Student: How does the starting design sit on its target, a universal stress protein from Pseudomonadota?

Target: MYKHILLSTDGSEVAQKGIEQGLLLAQGLGAKVTIITVTEKLHTYAGPAGGAGWVPAPDEMAEYEAGRKKAAEKVIVDAKEAADRLGIQAQTLHIPDALPAETIVATAQERGCDLIAMSSHGRRGLDRLLLGSQTSEVLAHSPVAVLVVR

Starting 73-residue minibinder: RRRRRRRARRRPTDRRIPVRVAGRVVTVIPDPEFPDEVTVELPGGEFEMYMDDDQGAEALAVLLLLARLVLAQ

The two are predicted to dock like this:
């Protein structure tokens, strides 16, 4: 049925549940797995009202960017370890400085994935009837089936 | 090109169908307007599948397989 599943994660606990259940499905189907995490470009404008922007000092910016890279690497390592525990040799991708939903859809097409699996949102919401903005965007544009894990 | 406005949530009055999986009961909730969209609820979570037309039976089969795998843990 499905032969190649793209699993998307932002490293949150909700996303990790999606990874683990997507891996179980892939194991049950004998499907290949690609795991992707996308980090958005850092926004340096901190003002909510649209006034003059705030820019960190160069050394503060470099340290912050290094921390974001290390966090993304940990996300990929944790997901790979979950795949390894199930005997799945997953390909892993970290795509920096990109729009998550657009990149997820493009990656599914480029890698020949026939299913995208992702969580409904990144945090516990007060409205259980809503999807997160990234998940909603993937659903609107995906050319392949999408599994949403809640 | 088939692009449809996808729904993000279910109504409380949707039809709920009990199905036995791995000795447990899960709830299948078909979408009344989009037969290719189906949800399976189980203790601790739910799965939703979004597909194009004519794939609802495959979506349900995949969701029930996943439910069995999760409940077997």
């Amino acid at each position: 049925m499905y032969k190649h599943i793209l699993l998307s994660t932002d490293g949150s606990e909700v996303a990790q549940k999606g990874i683990e259940q997507g891996l179980l499905l892939a194991q049950g189907l004998g499907a290949k797995v690609t795991i992707i995490t996308v980090t958005e470009k850092l926004h340096t404008y901190a003002g909510p009202a649209g006034g003059a922007g705030w820019v960190p000092a160069p050394d503060e910016m470099a340290e912050y960017e290094a921390g974001r890279k290390k966090a993304a690497e940990k996300v990929i390592v944790d997901a790979k370890e979950a795949a390894d525990r199930l005997g799945i040799q997953a390909q892993t991708l970290h795509i920096p400085d990109a729009l998550p939903a657009e990149t997820i859809v493009a990656t599914a097409q480029e890698r020949g994935c026939d299913l995208i699996a992702m969580s409904s949102h990144g945090r516990r919401g007060l409205d259980r009837l809503l999807l997160g903005s990234q998940t909603s965007e993937v659903l609107a544009h995906s050319p392949v089936a999408v599994l949403v894990v809640r | 090109r088939r692009r449809r406005r996808r729904r993000a949530r279910r109504r409380p009055t949707d039809r709920r169908i009990p199905v036995r999986v791995a000795g447990r009961v899960v709830t299948v909730i078909p979408d009344p307007e989009f037969p290719d969209e189906v949800t399976v609820e189980l203790p601790g979570g739910e799965f939703e599948m979004y597909m194009d037309d004519d794939q609802g039976a495959e979506a349900l089969a995949v969701l029930l397989l996943l439910a069995r795998l999760v409940l077997a843990q």

Tutor: The binder's fourth strand pairs with a target strand, with E46, E48 and Y50 making backbone hydrogen bonds to the target's R150, V148 and V146. Both glutamates also form salt bridges with R150. Alongside, the binder's helix lays V62, L65, L66 and V70 over a patch that includes the target's Q21, L25 and L29. Every structure and binding effect here is computed, and none is measured.

Student: Does L66→F/Q73→M leave binding intact?

Tutor: No, it is predicted to impair binding severely. The binder's helical L66 rests against the target's Q21 and L25, and its terminal Q73 against L24, but the variant finds no reliable pose. A rigid ring may crowd the leucine's space, though either substitution could be responsible.

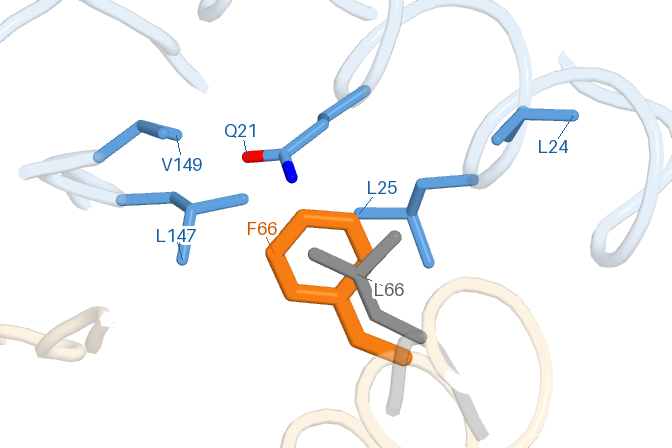
L66→F near target Q21, L24 and L25, with the old side chain gray, the new one orange and target residues blue. In every panel, a dashed line is a polar contact in that particular model; a bond that most other predictions lack is treated as absent in the text.

Student: Does R3→W do anything to binding at all?

Tutor: Not really, it is predicted to be neutral. In the binder's N-terminal tail, arginine only grazes the target's A140. Tryptophan lies against L139 and A140 and hydrogen-bonds to the backbone of S142, yet these extra contacts bring no clear gain. The starting design remains the reference.

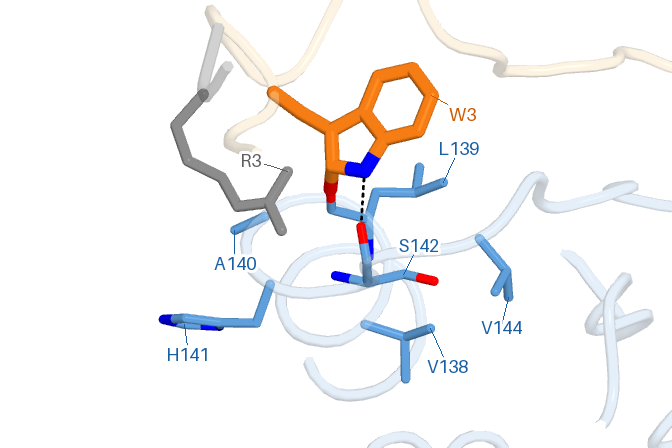
R3→W near target L139, A140 and S142, with the old binder laid onto the new pose.

Student: How does the L42→Y variant compare with the reference in affinity?

Tutor: It outperforms the reference in the predictions and takes its place. Leucine in this binder loop has no lasting contact with the target, whereas tyrosine hydrogen-bonds to the target's Q21. Its long ring probably carries the hydroxyl within reach of that amide. The binder's R3 also settles against the target's L139.

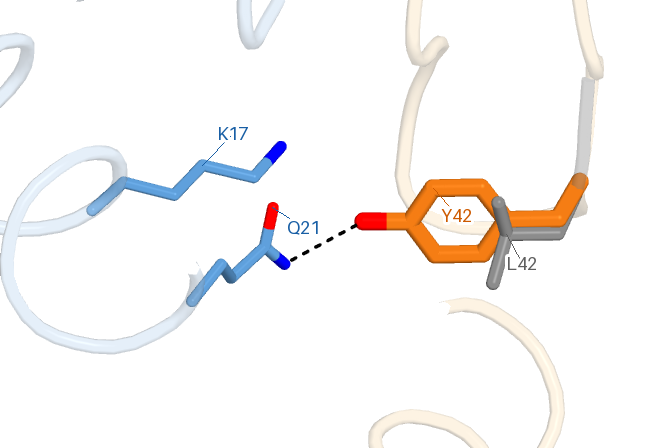
L42→Y near target K17 and Q21.

Student: What consequence does R6→K/L63→F have for binding?

Tutor: Predicted binding becomes much weaker, with no dependable pose. The tail's R6 only brushes the target's L131 and S136, and the helix's L63 hardly reaches its L147. Such faint contacts don't explain the loss. Lysine keeps the charge, so the bulky ring is a suspect, but neither change is isolated.

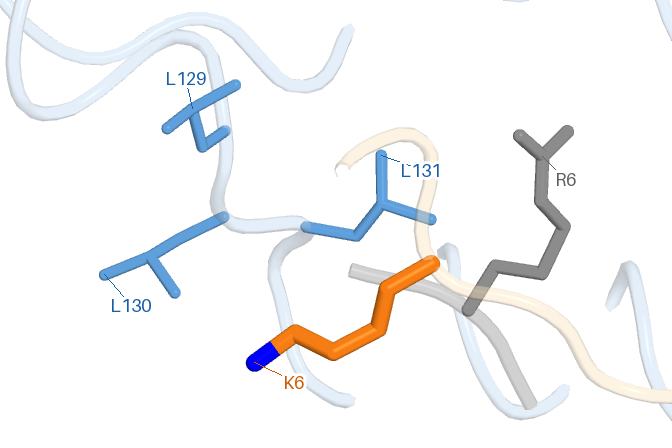
R6→K near target L129, L130 and L131.

Student: Is the R3→N variant better, worse or a tie?

Tutor: A predicted tie. In the current reference, the binder's R3 lies against the target's L139 and A140, and the shorter, neutral asparagine keeps only L139. Arginine's charge and reach seem dispensable here.

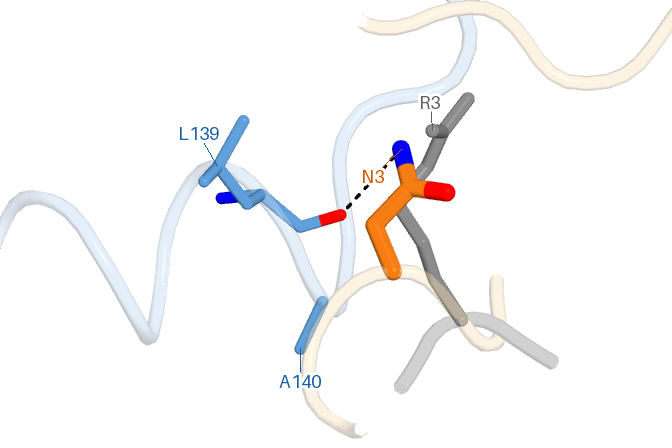
R3→N near target L139 and A140.

Student: Is binding worse or better with E58→L?

Tutor: Far worse, as modelled. E58, in the binder's helix, makes only glancing contact with the target's M1, yet with leucine no convincing pose emerges. That contact explains little, although a carboxylate may suit the polar surroundings of the target's N-terminus better than a hydrocarbon does.

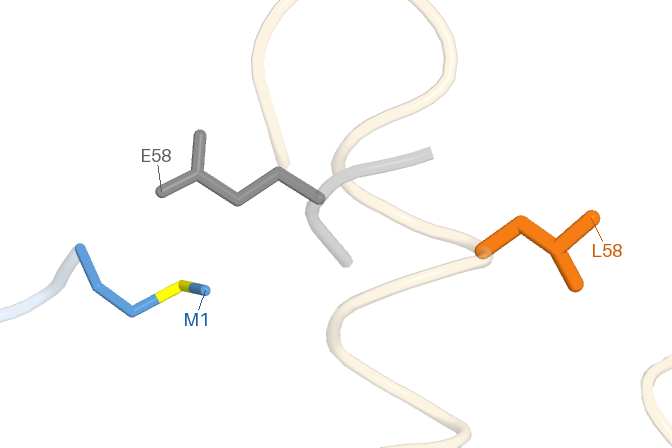
E58→L near target M1, with the variant laid onto the earlier design's pose.

Student: Does R7→N/M51→V leave binding intact?

Tutor: Yes, and it is predicted to improve it, so both substitutions enter the reference. In the binder's tail, R7 leans on the target's L130, while asparagine just skims L131. Just past the pairing strand, M51 presses on the target's A145, while valine lightly meets A145 and Y2. The binder's M49 gains contact with that Y2, and its R3 loses L139. A smaller residue at 51 may let the strand settle, but the credit can't be divided.

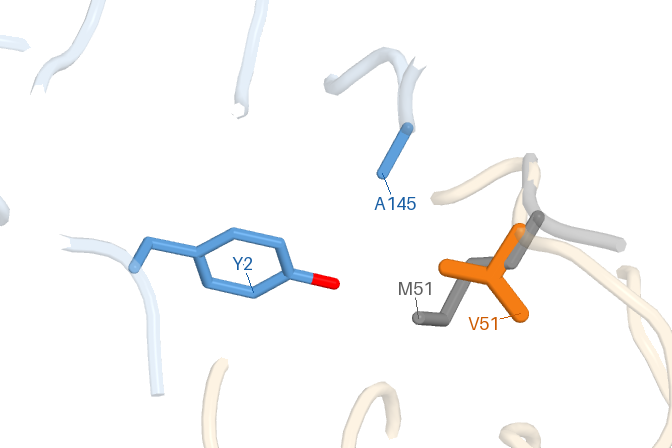
M51→V near target Y2 and A145.

Student: Does V62→I/L66→A do anything to binding at all?

Tutor: Yes, it greatly weakens predicted binding. On the binder's helix, V62 nestles against the target's Y2 and L25, and L66 against Q21 and L25. The pose shifts, and neither replacement keeps a stable contact. Alanine could leave a hollow, or isoleucine could push the helix away.

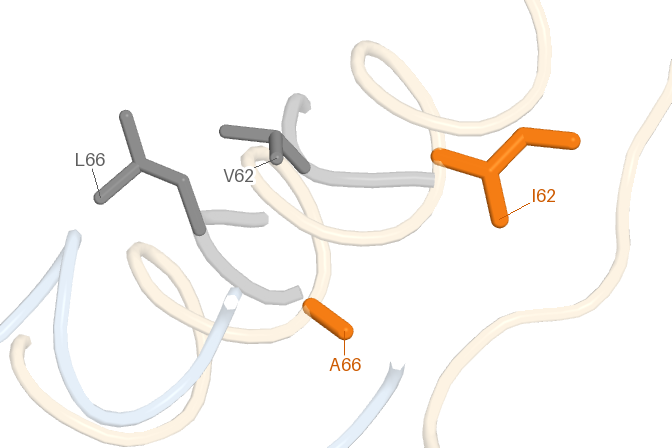
V62→I/L66→A, with the old binder laid onto the new pose and no target residue close enough to draw.

Student: How does the Y42→E variant compare with the reference?

Tutor: It falls far short in the predictions. The binder's tyrosine hydrogen-bonds to the target's Q21, while glutamate yields no trustworthy pose. Leucine holds a pose without that bond, so the shorter, charged side chain probably brings a penalty of its own.

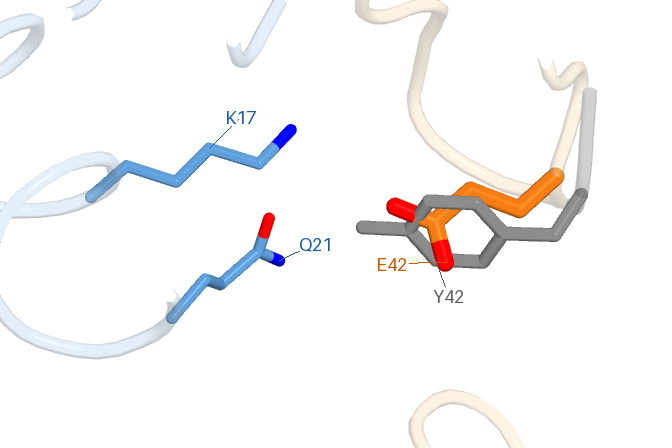
Y42→E near target K17 and Q21, with the variant laid onto the earlier design's pose.

Student: What consequence does R4→P/L65→M have?

Tutor: Modelled binding becomes much weaker. The tail's R4 rests on the target's L139 and the helix's L65 on its L29, but the variant has no well-defined placement. Proline constrains the backbone, and methionine swaps a branched shape for a flexible one. Either could matter.

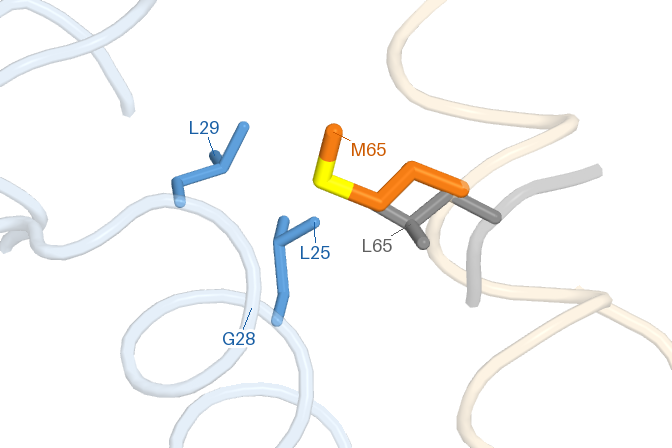
L65→M near target L25, G28 and L29.

Student: Would you tag N7→A/V25→T as better, worse or a tie?

Tutor: A computed tie, so neither is kept. The tail's light touch moves from the target's L131 to L129 and L130. Position 25, in the binder's second strand, makes no persistent target contact with either side chain. Both sites seem peripheral enough to tolerate these changes.

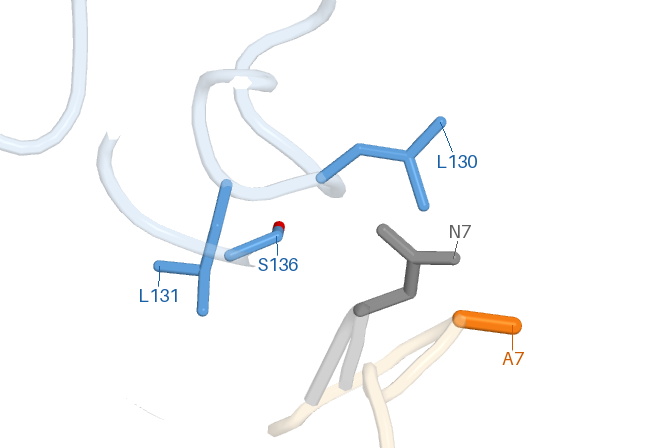
N7→A near target L130, L131 and S136.

Student: Is binding worse or better with L66→W?

Tutor: Far worse in the prediction. The binder's leucine fits against the target's Q21 and L25, while tryptophan leaves no credible pose. This substitution comes alone, so it points to position 66 itself, where a large ring probably cannot fit between the helices.

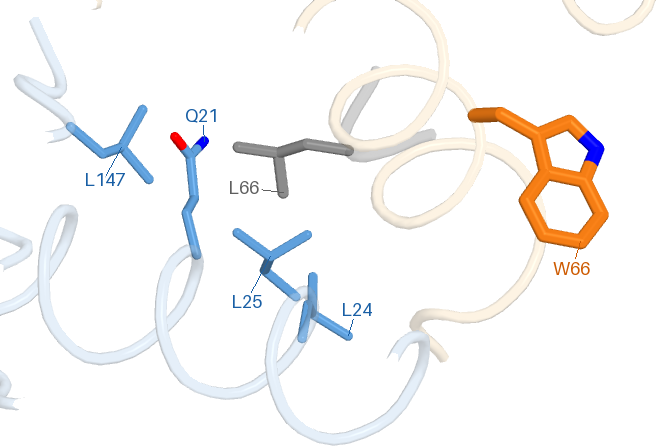
L66→W near target Q21, L24 and L25, with the variant laid onto the earlier design's pose.

Student: Does Y42→F/L65→F leave binding intact?

Tutor: No, predicted binding suffers badly. Without its hydroxyl, binder position 42 loses the hydrogen bond to the target's Q21. At 65, phenylalanine spreads from the target's L29 onto L25 and G28, but the binder's L66 loses its contact with Q21. The missing bond, a nudged helix or both could be at fault.

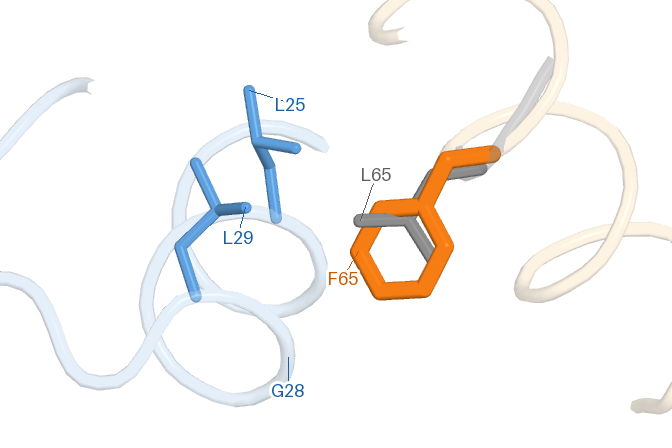
L65→F near target L25, G28 and L29.

Student: Does Y50→W do anything to binding at all?

Tutor: Yes, it sharply weakens modelled binding. Both rings lie on the target's L139 and V148, but the pose shifts, and this binder residue's backbone hydrogen bonding moves from V146 to V148. The larger ring seems to pull the paired strands out of register.

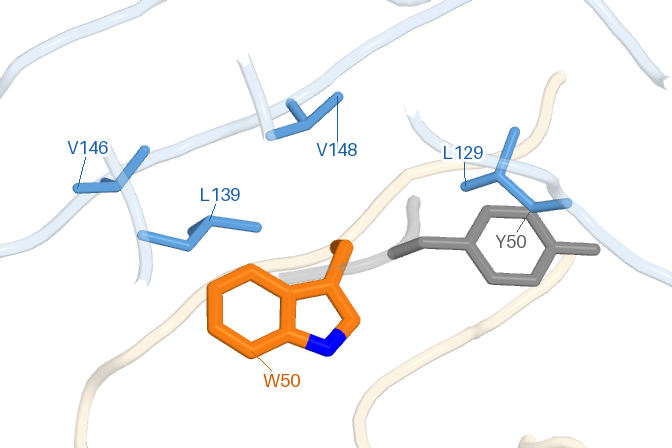
Y50→W near target L139, V146 and V148, with the old binder laid onto the new pose.

Student: How does the F47→W variant compare with the reference?

Tutor: It is predicted to outperform the reference, and replaces it. On the binder's pairing strand, phenylalanine at this stage contacts only the target's Q21. Tryptophan keeps that contact, adds a hydrogen bond to Q21 and reaches L147 and V149. The binder's E48 also packs against the target's R150. An indole plausibly suits this spot by offering an NH to the amide and a broad face to the hydrophobic strand.

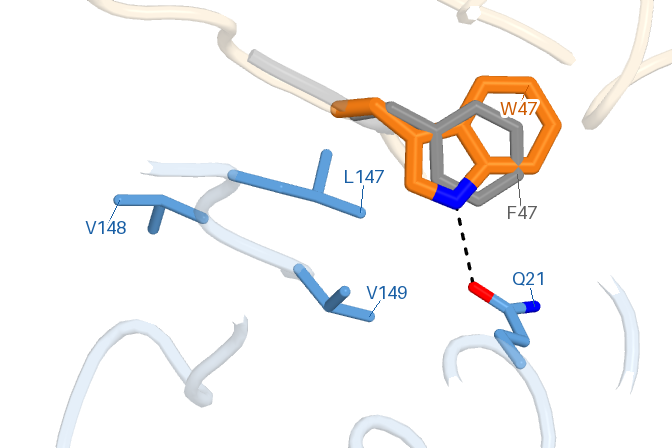
F47→W near target Q21, L147 and V149.

Student: What consequence does R3→W have in this reference?

Tutor: Predicted binding becomes weaker. The binder's arginine brushes the target's L139 and A140, whereas tryptophan now holds no steady contact, and the binder's E48 loses its packing against the target's R150. The same substitution is neutral in the starting design, so its effect apparently depends on the rest of the binder.

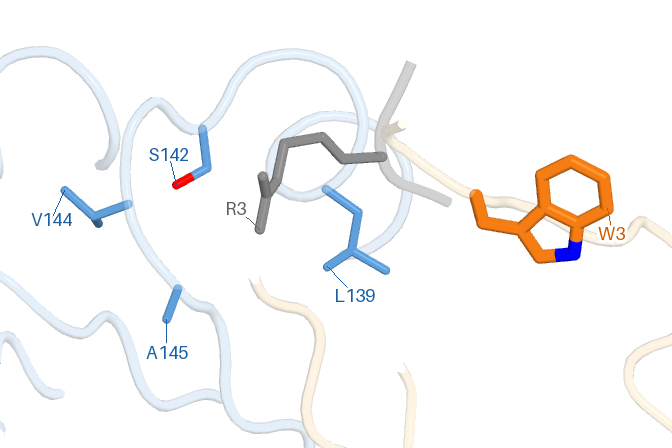
R3→W near target L139, S142 and A145.

Student: Is the V51→L variant better, worse or a tie?

Tutor: Worse, as computed. The binder's valine lightly touches the target's Y2 and A145, while leucine presses on A145 alone, much as methionine does. That fits a preference for a compact side chain just past the strand, without proving it.

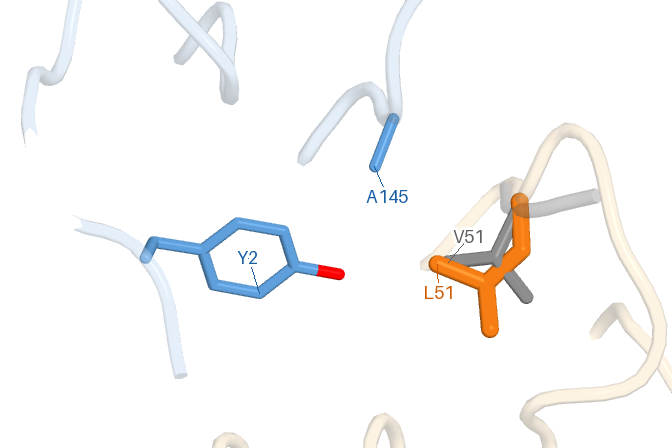
V51→L near target Y2 and A145.

Student: Is binding worse or better with R2→P?

Tutor: Neither; predicted binding is essentially unchanged. Both residues, near the tip of the binder's tail, merely graze the target's A140, so the charge there probably contributes little. The reference stays.

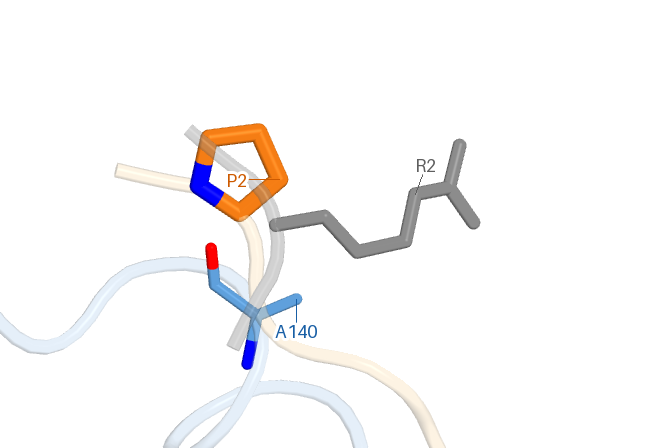
R2→P near target A140.

Student: Which design comes out best overall?

Tutor: The one carrying R7→N/L42→Y/F47→W/M51→V. It is predicted to bind far better than the start, with a confidently modelled interface.

Final design: RRRRRRNARRRPTDRRIPVRVAGRVVTVIPDPEFPDEVTVEYPGGEWEMYVDDDQGAEALAVLLLLARLVLAQ

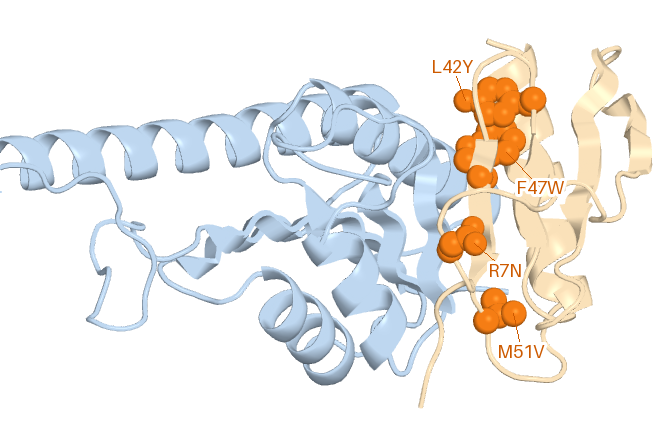
The final complex, with the target pale blue, the binder pale orange and the side chains that differ from the start as orange spheres.

Student: What does this target want from a binder?

Tutor: The predictions favor a strand paired in register with the target's V146, V148 and R150. On it, the binder keeps glutamates at 46 and 48 for R150, methionine at 49 for Y2, L115 and L147, and tyrosine at 50 for L139 and V148. The clearest gains come from aromatics that hydrogen-bond to the target's Q21: tyrosine at binder position 42 and tryptophan at 47. Valine is preferred to leucine at 51.

On the binder's helix, they favor keeping glutamate at 58 by the target's M1, and the aliphatic V62, L65 and L66 around its L25, although 62 and 65 are only changed alongside other positions.

They argue against tryptophan at binder positions 50 and 66, glutamate at 42 and leucine at 58. The substitutions tried at 2 and 3 in the tail bring no predicted benefit, even when they add contacts.